# Nanobody variants against an HxlR-type protein

The target is an HTH hxlR-type domain-containing protein from Actinomycetes.

Target sequence: MDRTGRAHRPEPGEGTSGAPQPRDDLNCQARSVMDRVGDKWSLAVVNQLSAGPRRFTEVRRMLPGINQRMLTSTLRALERDGLVSRTIHAQIPPRVDYELTALGRTLLDTVSSLFDWAASNAADIDEARRRYDARDRP

Starting nanobody, numbered sequentially along the chain: EVQLVESGGGLVQTGDSLRLSCAASGSDAIFLIMAWFRQAPGKQRELVARVLVSGSTKYADFAKVRFTISRDTAKQTVYLQMSSLRPEDTAVYYCAVQDIVNAYWGQGTQVTVSS

Co-folded model of the target and the binder:
């Protein structure tokens, strides 16, 4: 009954720190998506496409302040992430439509829930801010 | 630019039903949240119900059984179906909508439920 025998090395699952490589990949992917959520143009484009397919010029008209280069870059990033699909119609000149994918719609749903959370807690957040600001005294 | 036009309020009797509508115009933006609030005389404004772009709904406790919120995204319109109305439901009902950047409020429509 020697009390100096520390019982707790980590459990075997706890001690196998070299195993979880897939966790690192998921964290990188999650961070990449969170960067998209934080980008105002990406969310604004997703929101505009939620109502249906749009052409480039239609999206640009609906987003004052975006220039052509920024919209192009934003749409390409969203397409690369599988959130937006692009359809090229065989015409002269070619017609290109953008629309939200099923995956993109699930992201919009998640973002909507985040906005709902913020709105629901606005009073508590404002109170916390006031309490903090009152403590910031020289 | 965003304008909210509320309709469907009025004077009704206890037990009646009433349907409120609110149409948004002046923007092609899709609203992430569309909601109804109410304010009775002498009370603070309170949420009645809200619906997300996904169709997900949330109701205040007093509304869960008797009221139904729905939206028509193509028409940019939100509805509140009110059933089994009671005098305590008497209030000004406000439409509210939220896009990525801003929230917008209607001017309100009076609902009065007489005993």
């Amino acid at each position: 009954m020697d009390r100096t025998g520390r019982a707790h090395r980590p459990e075997p699952g706890e001690g196998t720190s070299g195993a979880p490589q897939p966790r690192d990949d998921l964290n990188c992917q999650a961070r990449s998506v969170m960067d998209r959520v934080g980008d105002k143009w990406s969310l604004a484009v997703v929101n505009q496409l939620s109502a249906g397919p749009r052409r480039f010029t239609e999206v640009r008209r609906m987003l004052p302040g975006i220039n052509q280069r920024m919209l192009t870059s934003t749409l390409r990033a969203l397409e690369r992430d599988g959130l937006v699909s692009r359809t090229i119609h065989a015409q002269i000149p070619p017609r290109v439509d953008y629309e939200l994918t099923a995956l993109g719609r699930t992201l919009l749903d998640t973002v909507s829930s985040l906005f709902d959370w913020a709105a629901s807690n606005a009073a508590d957040i404002d109170e916390a801010r006031r309490r903090y600001d009152a403590r910031d005294r020289p | 630019e965003v304008q909210l036009v509320e309709s469907g309020g009025g004077l009704v009797q206890t037990g009646d039903s009433l349907r409120l509508s609110c149409a948004a115009s002046g923007s092609d933006a899709i609203f992430l949240i569309m909601a109804w609030f109410r304010q009775a005389p002498g009370k603070q404004r309170e949420l009645v119900a809200r619906v997300l772009v996904s169709g997900s709904t949330k109701y205040a406790d007093f509304a869960k059984v008797r009221f139904t919120i729905s939206r028509d995204t193509a028409k940019q319109t939100v509805y509140l179906q009110m059933s089994s109305l009671r005098p305590e439901d008497t209030a000004v009902y406000y439409c509210a909508v939220q896009d990525i950047v801003n929230a917008y409020w209607g001017q309100g429509t009076q609902v009065t439920v007489s005993s």

Every structure and effect described here comes from computational prediction, not from measurement.

1. The starting nanobody is the first reference. In its CDR1, Ala29 grazes target Gln48, and Ile33 rests on target Phe115 and Asp116. What does Ala29Ser/Ile33Met do? Result: The variant ranks lower and cannot be placed reliably on the target. Flexible methionine may fit Phe115 less well than branched isoleucine, but either change could be responsible.

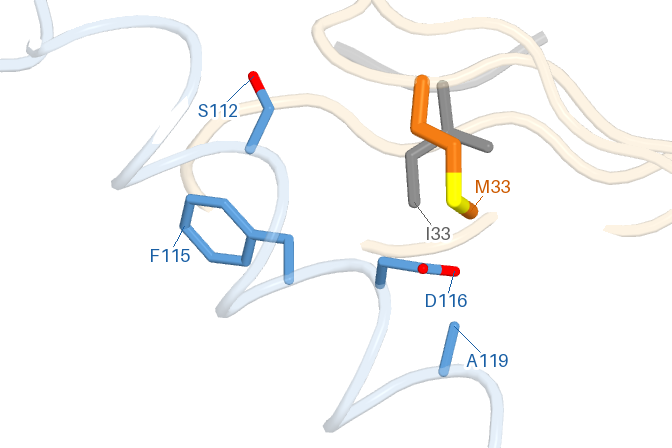
Ile33Met near target Phe115 and Asp116, with the old side chain in gray, the new one in orange and target residues in blue. Here and below, any dashes link polar atoms that lie close in one sampled model; the discussion ignores those that don't recur across predictions.

2. Binder Ile33 and Arg50 (CDR2) both touch target Asp116, the arginine through a salt bridge. How does Ile33Val/Arg50Lys compare? Result: It is predicted to be deleterious, and its binding position is uncertain. Both changes keep the chemical class but shorten the side chain, which suggests that reach and shape matter here.

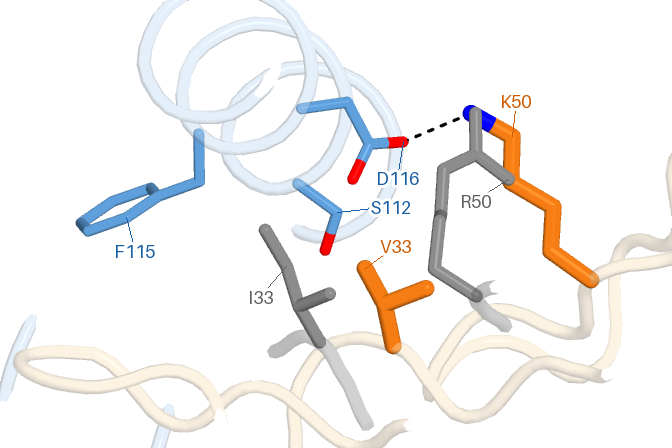
Ile33Val/Arg50Lys with target Ser112, Phe115 and Asp116.

3. Gln98, in CDR3, makes no consistent contact with the target. What follows from Gln98Leu? Result: The change is expected to help, and the variant becomes the reference. Leu98 meets target Phe115, while binder Val101 gains a contact with target Trp41. Covering the aromatic ring of Phe115 with a nonpolar side chain is the likely benefit.

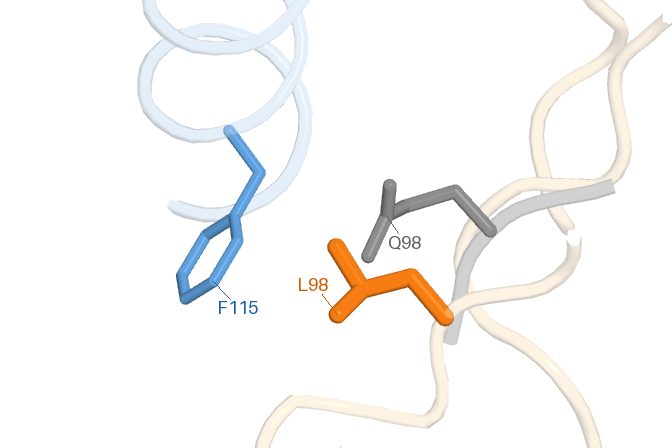
Gln98Leu beside target Phe115.

4. In CDR1, Asp28 now forms a salt bridge with target Arg61. Binder Ile30 lies against target Gln48 and Ala51, with backbone hydrogen bonds to Asn47 and Gln48. Where does Asp28Thr/Ile30Ala rank? Result: It ranks lower. Both new residues only brush the target. Contacts appear at target Asp109 and Asp116, but binder Leu32, Ile100 and Val101 lose theirs with target Asn47, Leu43 and Trp41, respectively. A looser CDR1 may let the whole nanobody shift.

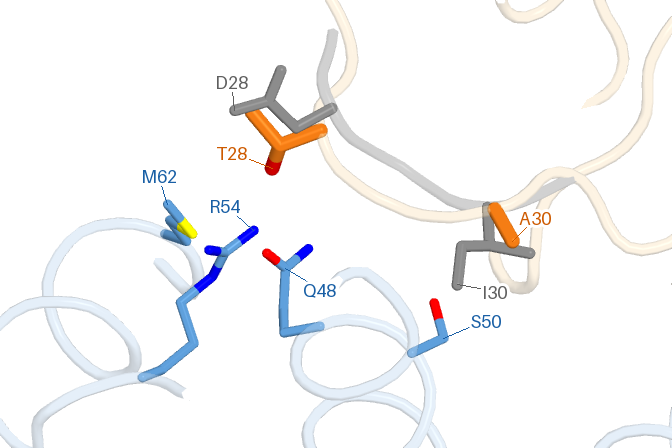
Asp28Thr/Ile30Ala with target Gln48, Ser50, Arg54 and Met62, the old binder overlaid on the new pose.

5. Binder Asp28 pairs with target Arg61. In CDR3, Leu98 touches target Phe115, and Ile100 sits among target Leu43, Ala44, Asn47 and Phe115. What is the effect of Asp28Thr/Leu98Lys/Ile100Val? Result: The variant comes out ahead in the prediction and becomes the reference. Thr28 touches target Met62 and makes a hydrogen bond to Gln48 and a backbone one to Arg54. Lys98 still meets Phe115, probably through its hydrocarbon stem. Val100 keeps the same neighbors and adds a backbone hydrogen bond to Asn47. Smaller or neutral residues may seat the loops more closely, though no single change can be credited.

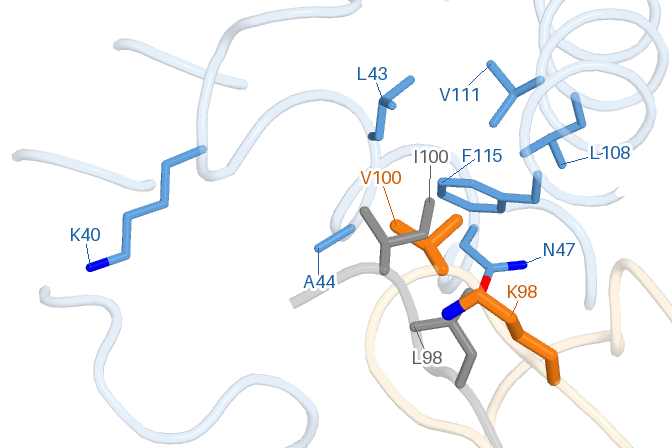
Leu98Lys/Ile100Val with target Leu43, Ala44, Asn47 and Phe115.

6. Val53, in CDR2, only skims target Leu108, Asp109 and Ser112. How does Val53Leu fare? Result: It ranks far lower, and no dependable complex emerges. With no contacts to inspect, the large cost of this modest change is unexplained.

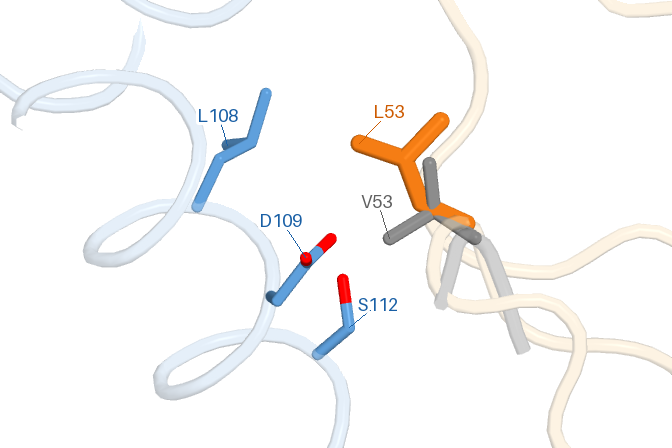
Val53Leu near target Leu108, Asp109 and Ser112.

7. Binder Thr28 hydrogen-bonds to target Gln48 and Arg54, and binder Ala29 touches target Asn47 and Gln48. Binder Val100 covers the patch around target Leu43 and bonds to Asn47. What does Thr28Asp/Ala29Gly/Val100Ile do? Result: It is predicted to destabilize the complex greatly, leaving the pose unresolved. The two reversions may forfeit hydrogen bonds, and glycine may slacken CDR1, but their shares cannot be separated.

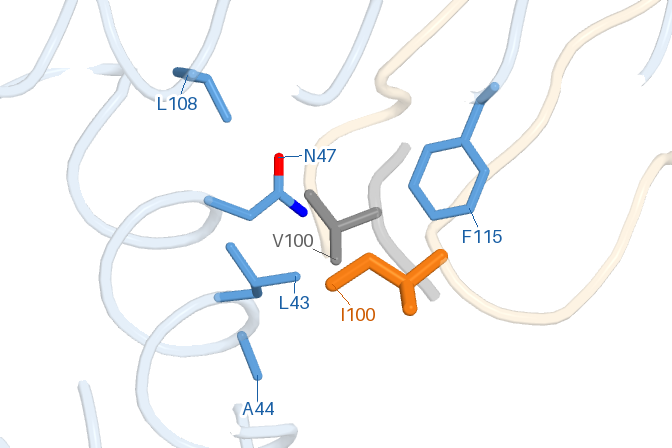
Val100Ile among target Leu43, Ala44, Asn47 and Phe115.

8. Binder Ala29 sits against Asn47 and Gln48 on a target helix. What happens with Ala29His? Result: The variant falls far behind in the prediction. His29 keeps only the Asn47 contact, although binder Ile30 gains a backbone hydrogen bond to target Ser50. The ring is probably awkward to accommodate so close to the helix.

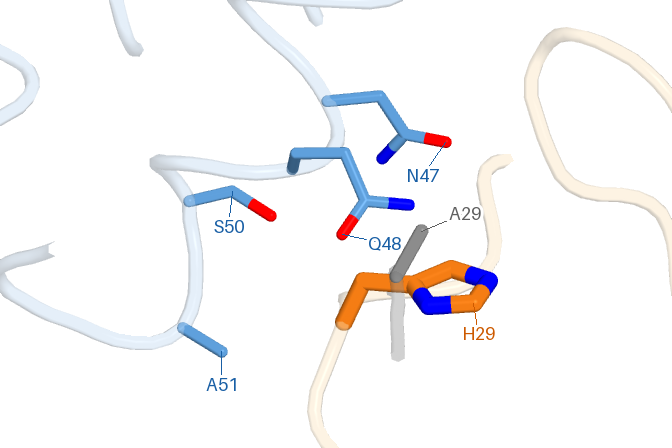
Ala29His with target Asn47, Gln48, Ser50 and Ala51.

9. Binder Val53 lightly touches target Leu108, Asp109 and Ser112, while Asp99 in CDR3 grazes target Asn47 and Phe115. How does Val53Ile/Asp99Gly compare? Result: The pair is expected to hurt badly, and the model finds no convincing placement. Such faint contacts do not explain the loss. Asp99 might help shape CDR3, which glycine would make more flexible.

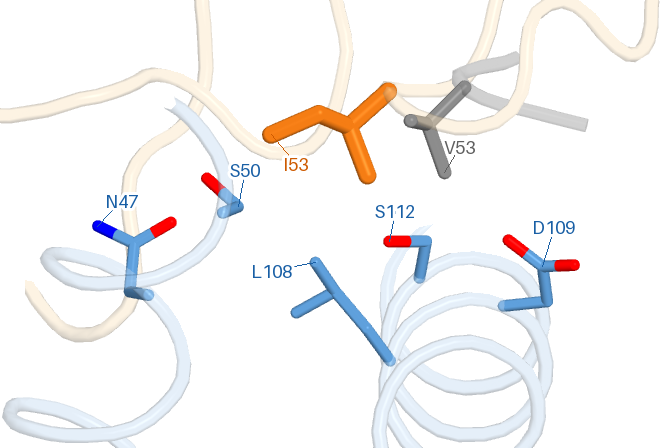
Val53Ile near target Leu108, Asp109 and Ser112.

10. Binder Ile30 leans on target Ser50 and Ala51 and has a backbone hydrogen bond to Asn47. What does Ile30Ala do alone? Result: It ranks lower. Ala30 has backbone hydrogen bonds to both Asn47 and Ser50, but the packing against Ser50 and Ala51 is gone. The added bond apparently cannot replace the lost nonpolar surface.

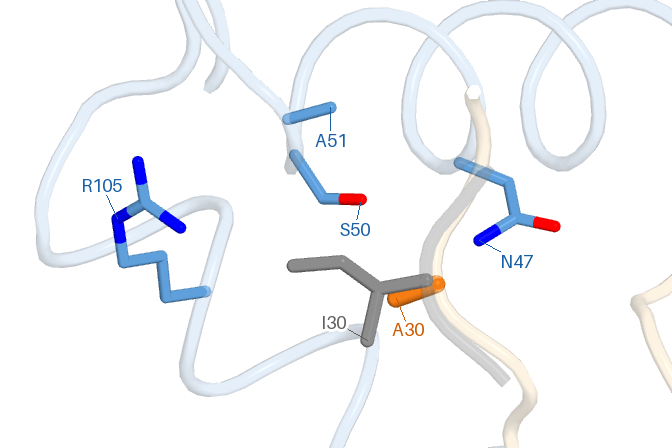
Ile30Ala with target Asn47, Ser50, Ala51 and Arg105.

11. Binder Val53 and Val101 just reach target Leu108 and Ala44, respectively, while binder Val100 contacts target Leu43, Ala44, Asn47 and Phe115. What is predicted for Val53Leu/Val100Ile/Val101Phe? Result: The combination is predicted to be strongly deleterious. Leu53 settles on Leu108, and Phe101 on target Lys40 and Ala44. However, Ile100 loses Ala44 and Asn47, including the hydrogen bond, and binder Ala29 leaves target Gln48. The added bulk may prop CDR3 away from the helix.

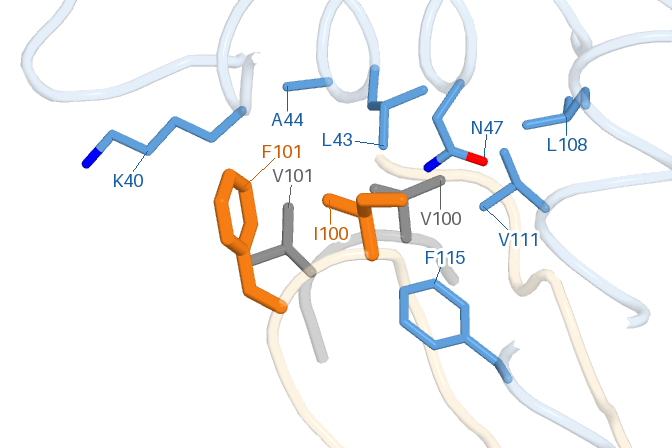
Val100Ile/Val101Phe with target Lys40, Leu43, Ala44, Asn47 and Phe115.

12. Binder Ile30 bonds to target Asn47 and rests on Ser50 and Ala51, while binder Val53 skims target Leu108, Asp109 and Ser112. How does Ile30Leu/Val53Leu fare? Result: It ranks higher and becomes the reference. Leu30 keeps the earlier contacts and adds a backbone hydrogen bond to Ser50, and Leu53 lies against Leu108. Val53Leu alone ranks far lower in variant 6, so Ile30Leu makes the difference. Leucine branches farther from the backbone than isoleucine, which may allow the extra bond without sacrificing packing.

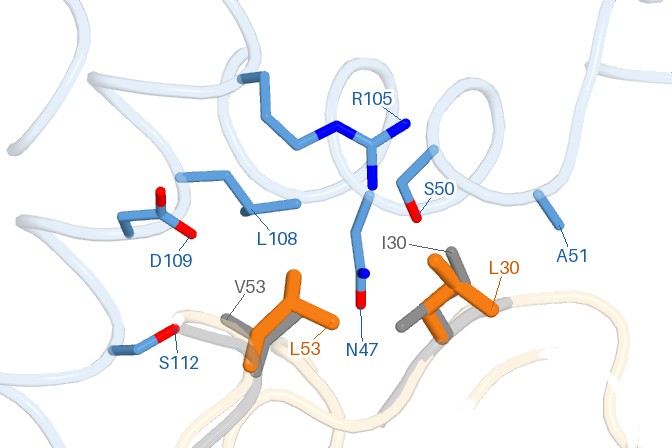
Ile30Leu/Val53Leu with target Asn47, Ser50, Ala51 and Leu108.

13. Binder Ala29, now next to Leu30, still touches target Asn47 and Gln48. What does Ala29His do in this setting? Result: It is expected to hurt. His29 keeps both contacts and hydrogen-bonds to Gln48, but binder Thr28 loses its own bond to Gln48 and its contact with target Met62. The ring again seems hard to fit, here at its neighbor's expense.

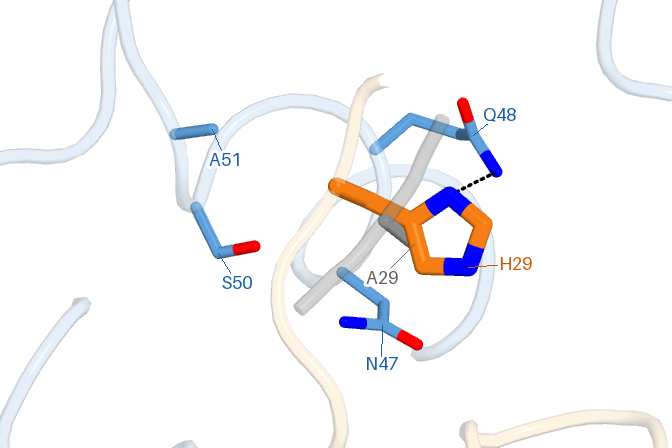
Ala29His beside target Asn47, Gln48, Ser50 and Ala51.

14. Leu32, in CDR1, lies against target Leu108, Ser112 and Phe115. What follows from Leu32Glu? Result: The variant ranks far lower. The nanobody adopts a different pose, with Glu32 touching target Asn47. Burying a charge on a largely nonpolar patch is costly, which probably drives the rearrangement.

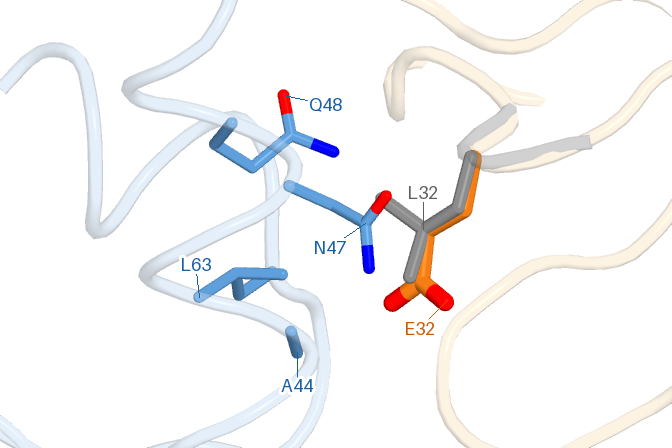
Leu32Glu with target Ala44, Asn47, Gln48 and Leu63, the old binder overlaid on the new pose.

15. Binder Thr28 engages target Gln48, Arg54 and Met62. Binder Leu32 covers target Leu108, Ser112 and Phe115, and binder Asp99 brushes target Asn47 and Phe115. Where does Thr28Ile/Leu32Phe/Asp99Trp rank? Result: It comes out far behind in the prediction, with no trustworthy binding geometry. Isoleucine lacks threonine's hydroxyl, and the two aromatic side chains may crowd the interface. Any of the three could contribute.

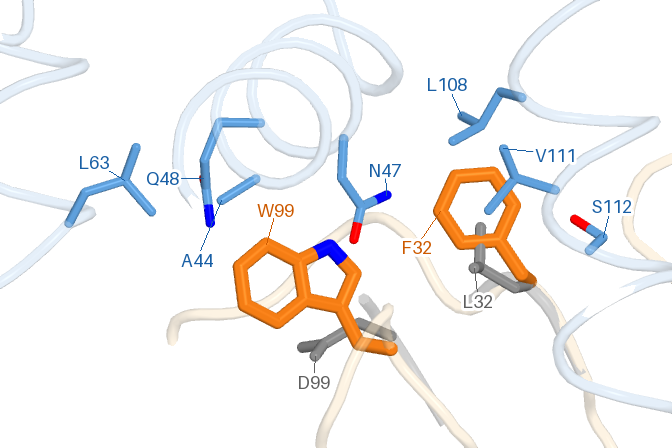
Leu32Phe/Asp99Trp with target Ala44, Asn47, Leu108 and Ser112, the variant overlaid on the earlier design's pose.

16. Binder Thr28 bonds to target Gln48 and Arg54, binder Ile33 rests on target Phe115 and Asp116, and Ser54 in CDR2 grazes target Asp109. What does Thr28Tyr/Ile33Arg/Ser54Asp do? Result: It is predicted to destabilize the complex severely, and the nanobody's position is left in doubt. Tyrosine may be too large, arginine may spoil nonpolar packing, and Asp54 may repel Asp109, but this variant cannot distinguish among these causes.

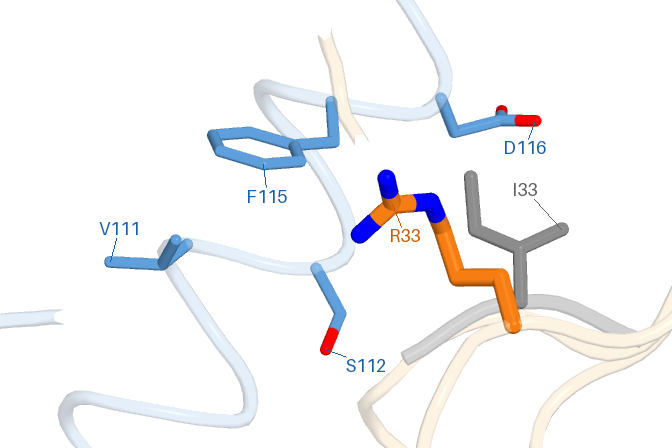
Ile33Arg with target Val111, Ser112, Phe115 and Asp116, the variant overlaid on the earlier design's pose.

The best design is variant 12, which carries Asp28Thr/Ile30Leu/Val53Leu/Gln98Lys/Ile100Val relative to the start. It ranks far higher than the starting nanobody, and its interface is predicted with moderate confidence.

Final sequence: EVQLVESGGGLVQTGDSLRLSCAASGSTALFLIMAWFRQAPGKQRELVARVLLSGSTKYADFAKVRFTISRDTAKQTVYLQMSSLRPEDTAVYYCAVKDVVNAYWGQGTQVTVSS

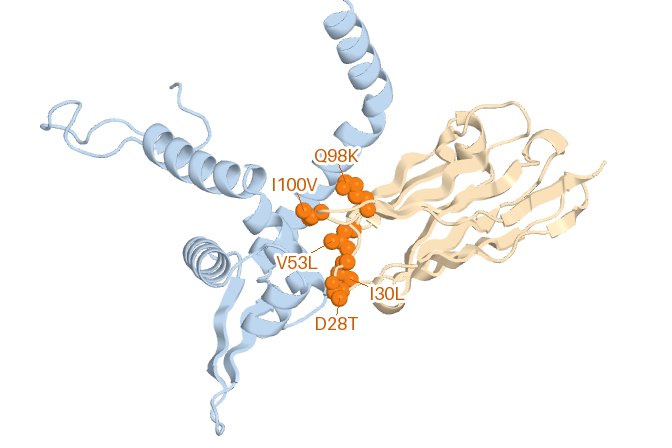
The final complex, with the target in pale blue, the binder in pale orange and side chains that differ from the start as orange spheres.

The predictions favor a binder that fits closely against two helical stretches of the target. Along the first, from Leu43 to Ala51, they favor modest side chains that combine packing with backbone hydrogen bonds. Binder Thr28 bonds to target Gln48 and to Arg54 in the adjoining loop, and a small alanine suits position 29. Binder Leu30 covers target Ser50 and Ala51, while the compact binder Val100 sits among target Leu43, Ala44, Asn47 and Phe115.

Along the second, from Leu108 to Ser120, they favor aliphatic contact flanked by polar partners. Target Phe115 is surrounded by binder Leu32, Ile33, Val100 and a leucine or lysine at 98. Binder Arg50 supplies a salt bridge to target Asp116, with binder Leu52 packed alongside, and binder Lys58 hydrogen-bonds to target Ser120. Binder Leu53 reaches target Leu108, but comes out ahead only together with Leu30.

The predictions argue against histidine at binder position 29, alanine at 30 and a negative charge at 32. Combinations that replace Ile33, or put glycine or large aromatic residues into the loops, also rank lower, though the individual causes are unresolved. A new contact tends not to pay when it displaces packing or hydrogen bonds already in place.